# Nanobody replacements at the Imm1 interface

Target, the bacterial immunity protein Imm1: MSQPWVILTRRYGGDTRSPSVAQLAEAVAELYHEILPGMTENDYAEHGAASLCHGFDDGPMYVLEVDRLREVTWEEWGDQDYEQELAPPRRMREVTEDQALRLWSWLAEGQIDRVRSLPWE

Starting nanobody, numbered sequentially along its chain: QVQLQESGGGLVQAGGSLRLSCAASGSISSLSDMGWYRQAPGKEREFVATISSAGFTYYADSVKGRFTISRDNAKNTVYLQMNSLKPEDTAVYYCAVRLLRGGRLLPFPSYWGQGTQVTVSS

Backbone model:
Amino acid sequence: MSQPWVILTRRYGGDTRSPSVAQLAEAVAELYHEILPGMTENDYAEHGAASLCHGFDDGPMYVLEVDRLREVTWEEWGDQDYEQELAPPRRMREVTEDQALRLWSWLAEGQIDRVRSLPWE
Amino acid sequence: QVQLQESGGGLVQAGGSLRLSCAASGSISSLSDMGWYRQAPGKEREFVATISSAGFTYYADSVKGRFTISRDNAKNTVYLQMNSLKPEDTAVYYCAVRLLRGGRLLPFPSYWGQGTQVTVSS
């Protein structure tokens, strides 16, 4: 049987395996509120988003990317390397901090069908 | 292709300091984040620190305030300065690179060094 894994990639490149709700909340907060002195527009583009991946050892990977502009992107991949897109990406705009945390929490718990069935744009 | 070579490991007393280096060969434009992971006997490999090409850093809570990651882009080299070392820091330390694909970091590092042993004696 395939074993699930969950990886949070923080805005600044750190990763957390099997993140807690508190760690997910910290990652959303740093996206939405943290401003570092000296960042340029290019720095924000490079570090403008964080992603939560829920994947399986031999199969698909489901991704929720949250960015500092409060947009969320839902992605379905057939691999761990972003090579085999299973469906076009779907977006949600004006996502609040609480909504982003809820989405990430559902994905971390493996509620993939629930996330997939939301009213994406 | 990217190849990574770590150096600077060894035996050190608790409270001491050690500096690890990792030299990368290959196309620097394909490198997004360079970082350090470690694996103690019987444990899973864990994240330690990362640094982006622009110099932004992130640290695991267990090393924050004691370890400093830095990068010399001219030499394609990343460093890990480890201060106030504790016996629980004993591990094999691996340099790693996470590549970008489609504008985001892959969930797992794509390239790993062979590792360097750090042993902290009490």

All structures here are computed, and each effect is a prediction from the modelled interface rather than a measurement.

## F108N

What happens when a CDR3 aromatic becomes a small amide? F108N is predicted to impair binding relative to the starting design, our reference. The phenylalanine rests against the target's W5, I7 and Q80, which asparagine only grazes. This largely nonpolar patch probably needs a broad hydrophobic partner.

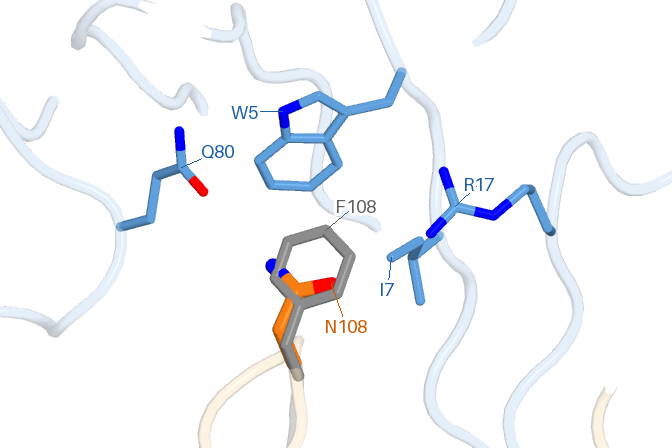
F108N near target W5, I7, R17 and Q80, with the old side chain gray, the new one orange and the target blue. Each close-up shows one of several predicted models, with close polar atoms joined by dashes; the description keeps to bonds found in a majority of the models.

## D33P

Does CDR1 care whether it has aspartate or proline here? D33P is predicted to leave binding about unchanged, so the reference stays. It removes a negative charge near target E46 and touches G13, but binder F56 loses target H47. These changes may cancel.

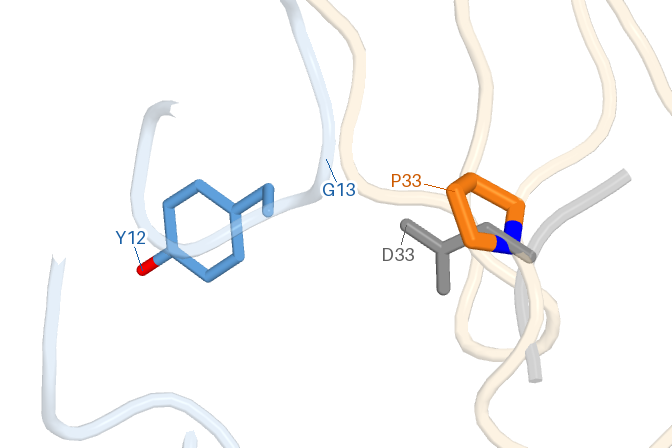
D33P beside target Y12 and G13.

## T50K

How does lysine compare with threonine in CDR2? T50K is predicted to impair binding. Lysine keeps the contact with target G13 and adds packing and a backbone hydrogen bond at Y12, while binder F56 loses target H47. The contacts offer no clear explanation, though confining a charge without an acidic partner may be costly.

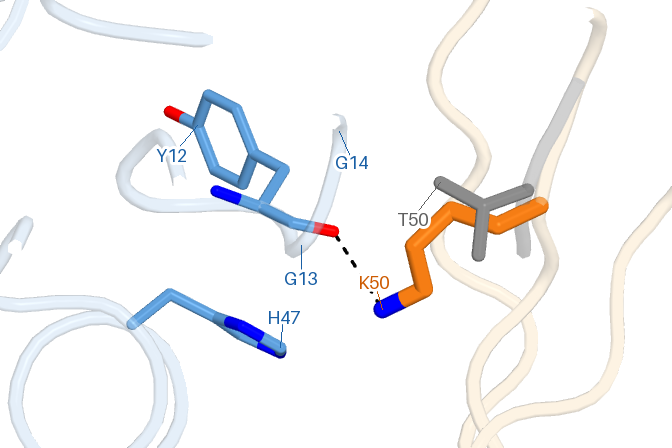
T50K among target Y12, G13, G14 and H47.

## R104S

What does serine do in place of this CDR3 arginine? The mutant is predicted to impair binding severely. Arginine forms salt bridges with target E65 and E75, and both touches and hydrogen-bonds to Y82. Serine merely contacts E65. Binder R101 picks up E75, apparently without making up the loss.

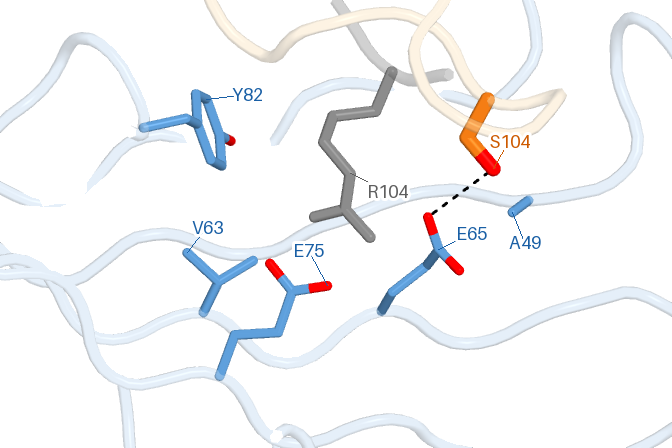
R104S with target E65, E75 and Y82.

## A54R/Y58D

And if CDR2 gains a positive and a negative charge together? A54R/Y58D is predicted to improve binding and becomes the reference. Alanine only brushes target E46, whereas arginine forms salt bridges with the helix residues D43 and E46. At binder position 58, aspartate turns a hydrogen bond with target R10 into a salt bridge, touches Y12 and hydrogen-bonds to the G14 backbone. Both replacements meet opposite charges, but this mutant cannot apportion the credit.

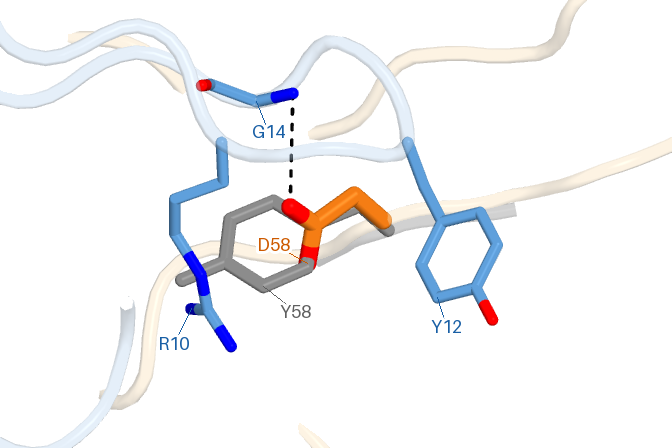
Y58D beside target R10, Y12 and G14.

## F108S

How does serine fare at position 108? F108S is predicted to impair binding sharply. The model finds no reliable placement for the binder, so serine's contacts are unknown. As with asparagine, the likely cost is losing the ring that covers target W5 and I7.

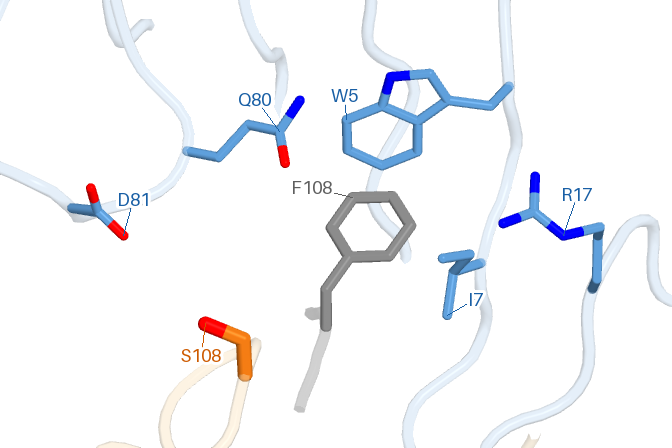
F108S near target W5, I7 and Q80.

## R104G

What if position 104 has no side chain? R104G is predicted to impair binding greatly. The reference's salt bridge to target E75 and this residue's packing against Y82 disappear, and the binder shifts. That suggests the arginine helps hold CDR3 in place.

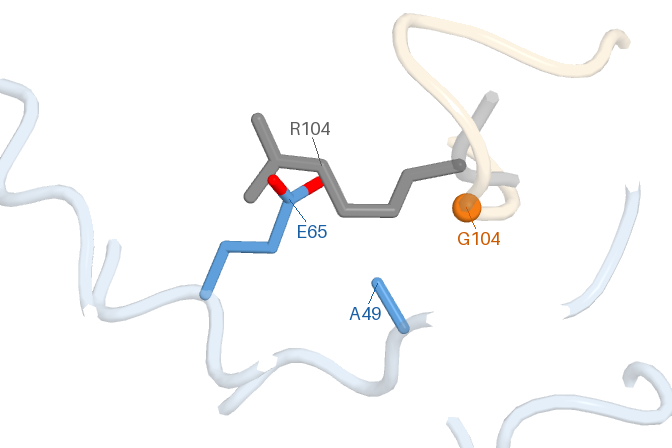
R104G near target A49 and E65, with the old binder laid onto the new pose.

## P107R

What follows from exchanging a CDR3 proline for arginine? This replacement is predicted to impair binding heavily. Proline lies against target W5 and Q80, while the mutant yields no trustworthy arrangement. A long, charged side chain may fit poorly in this mostly nonpolar spot.

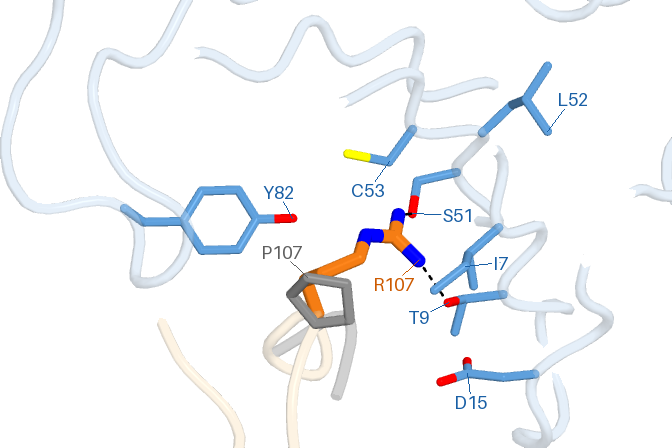
P107R near target I7, C53 and Y82.

## R101N/P107W

How do an amide and a large aromatic behave together in CDR3? The pair is predicted to impair binding by a wide margin. N101 keeps the hydrogen bond to the target's D81 backbone but loses the E83 salt bridge and Y82 contact. W107 spreads across target W5, I7, C53, M61, V63 and Y82, while binder Y37 loses target D15. Extra contacts need not mean a better fit, although neither replacement can be blamed alone.

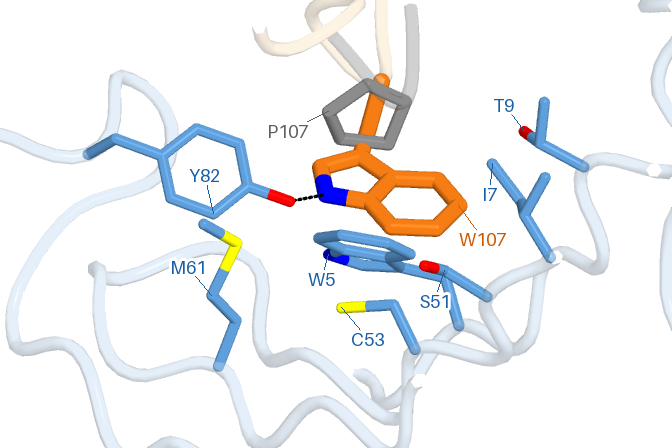
P107W among target W5, I7, C53, M61 and Y82.

## R98A

What does alanine do near the start of CDR3? R98A is predicted to impair binding drastically. Arginine forms a salt bridge with target D15 and hydrogen-bonds to T9 and the G13 backbone. Alanine can do none of this, and the modelled complex becomes too uncertain to interpret.

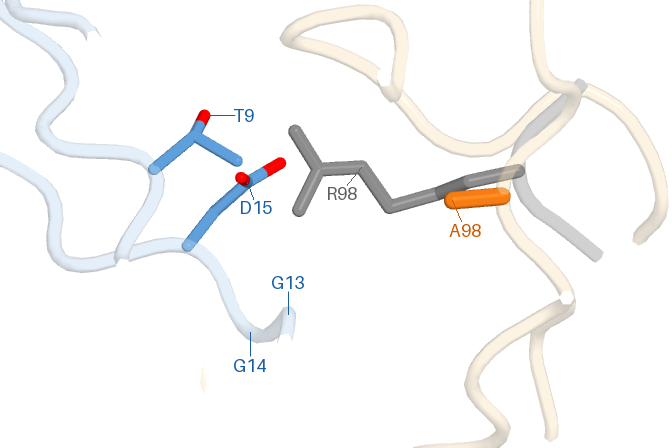
R98A near target T9, G13 and D15.

## L105I

Are leucine and isoleucine interchangeable in CDR3? L105I is predicted to impair binding. Leucine touches target T9 and G13, but isoleucine retains only T9, and binder P107 loses target Q80. Branching nearer the backbone probably fits this surface less well.

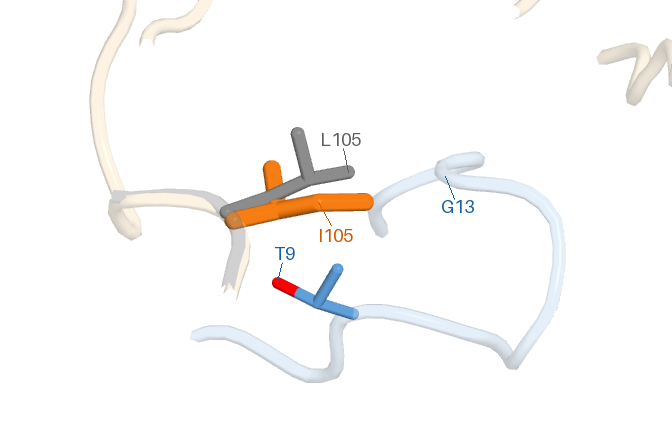
L105I beside target T9 and G13.

## R104V

How does a hydrophobic residue serve at position 104? Valine is predicted to impair binding severely. It touches target E65 but loses E75 and Y82, and the binder again moves. Serine, glycine and valine all lack the reach and positive charge that this acidic site seems to require.

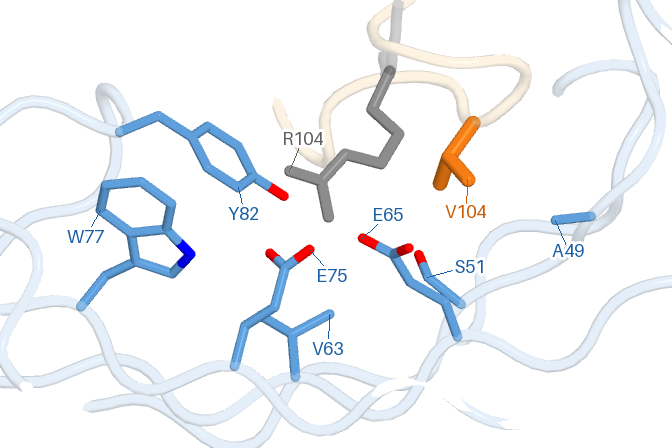
R104V with target E65, E75 and Y82.

## L105V

And valine at position 105? L105V is predicted to impair binding greatly. It leaves target T9 and G13 altogether and just skims Y82, while several CDR2 contacts also vanish. Together with isoleucine, this suggests that both leucine's length and its shape matter.

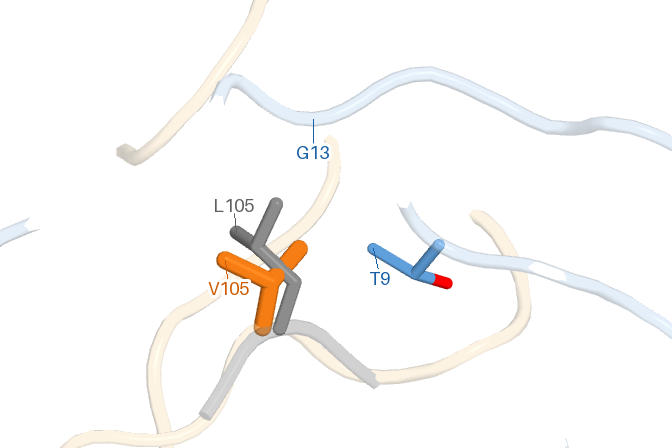
L105V near target T9 and G13.

## R98H

Can histidine take arginine's role at position 98? R98H is predicted to impair binding sharply. It hydrogen-bonds to target D15, but the salt bridge and the bonds to T9 and G13 are gone. The binder shifts, and its Y37 loses target D15. Shorter and mostly neutral, histidine apparently cannot span the site.

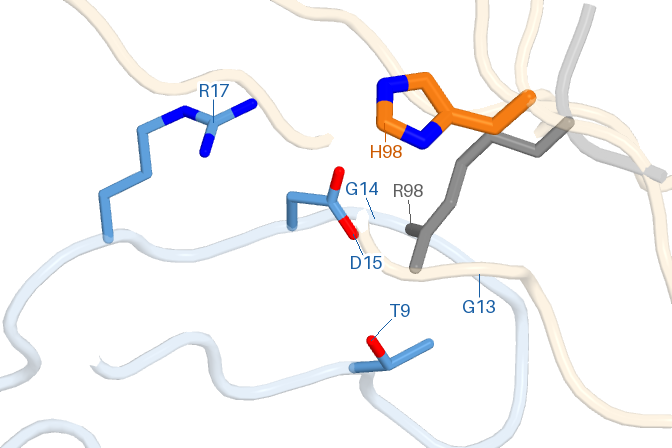
R98H with target T9, G13 and D15.

## R101P

What does proline bring to CDR3 position 101? The mutant is predicted to impair binding heavily. Arginine engages the target loop through D81's backbone, Y82 and a salt bridge to E83; proline makes no consistent contact. The earlier N101 mutant also lost that bridge, which fits a role for positive charge, though proline may distort CDR3 too.

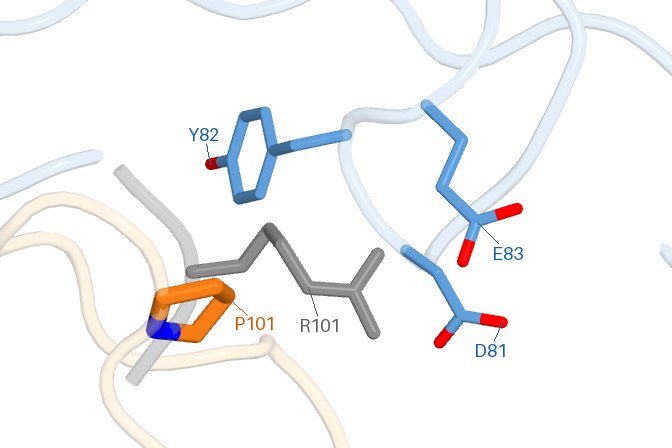
R101P near target D81, Y82 and E83.

## L106P

And proline at position 106? L106P is predicted to improve binding and becomes the reference. Proline keeps leucine's contact with target Y82 but gives up D81. Neighbouring P107 gains target I7 and C53, although binder R98 and R101 each lose a hydrogen bond and L105 loses target T9. Consecutive prolines may hold CDR3 in a shape suited to the nonpolar strand surface.

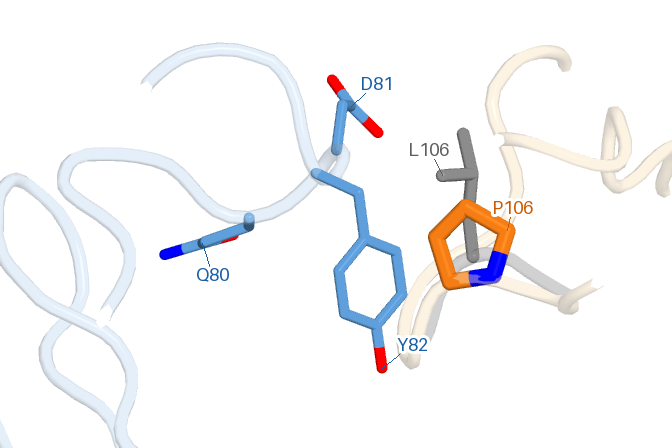
L106P beside target Q80, D81 and Y82.

## L100R

What happens when another CDR3 leucine becomes arginine? L100R is predicted to improve binding, and the reference now carries it too. Leucine has no lasting target contact, whereas arginine forms a salt bridge with target E46 and hydrogen-bonds to its backbone. Binder R54 gives up its own E46 bridge, and binder S52 gains a hydrogen bond to target H47. The benefit plausibly comes from engaging the acidic helix with a previously idle position.

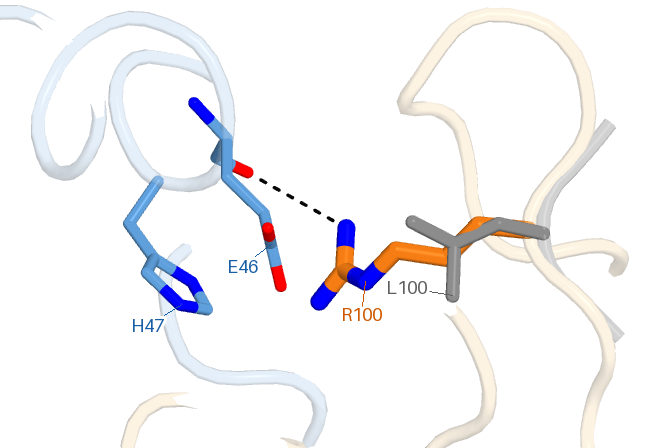
L100R beside target E46 and H47.

## D58Y

What if position 58 returns to tyrosine? D58Y is predicted to impair binding greatly. The salt bridge to target R10 reverts to a hydrogen bond, and this residue's Y12 contact and G14 backbone bond are lost. Since R54 remains, the mutant isolates a benefit of aspartate in this background, probably its charge pairing with R10.

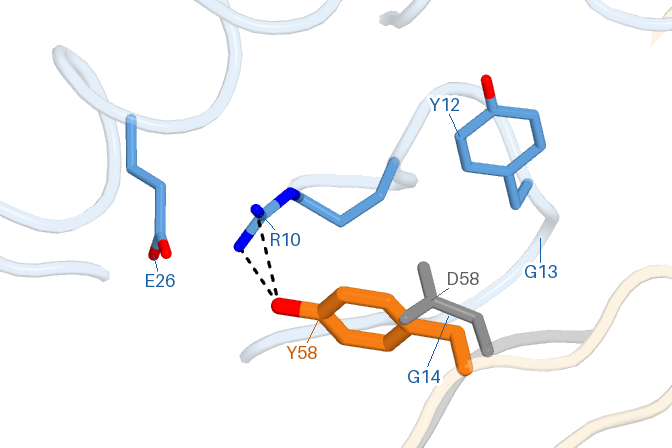
D58Y with target R10, Y12 and G14.

## What Imm1 asks of a binder

The best design carries A54R/Y58D/L100R/L106P. It is predicted to improve binding greatly over the start, with a confidently modelled interface.

Final nanobody: QVQLQESGGGLVQAGGSLRLSCAASGSISSLSDMGWYRQAPGKEREFVATISSRGFTDYADSVKGRFTISRDNAKNTVYLQMNSLKPEDTAVYYCAVRLRRGGRLPPFPSYWGQGTQVTVSS

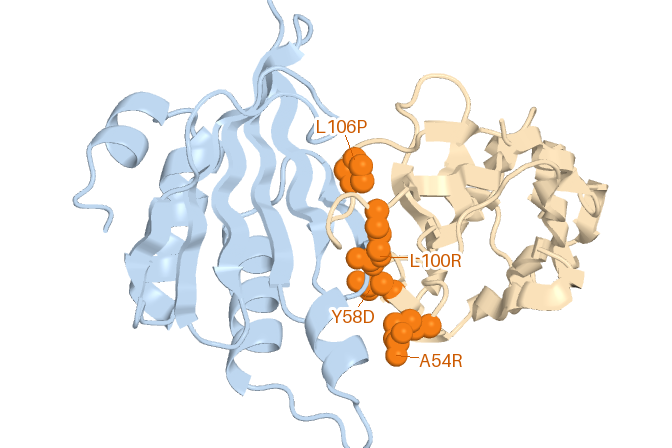
The final complex, with the target pale blue, the binder pale orange and side chains that differ from the start as orange spheres.

The predictions favor long, positive side chains facing the target's acids: binder R98 at D15, R100 at E46, R101 at E83, and R104 at E65 and E75. Binder R54 pairs with target D43, though its contribution is never isolated. Target R10 calls for the opposite charge, supplied by binder D58.

They also favor closely fitted nonpolar residues in CDR3: L105 against target T9 and G13, P106 against Y82, and P107 and F108 over W5 and I7. Binder position 33 accepts either aspartate or proline.

The models argue against replacing the arginines at binder positions 98, 101 and 104 with shorter residues, and against small polar residues at 108, isoleucine or valine at 105, lysine at 50 and arginine at 107. Matching charge and shape appears to matter more than simply adding contacts.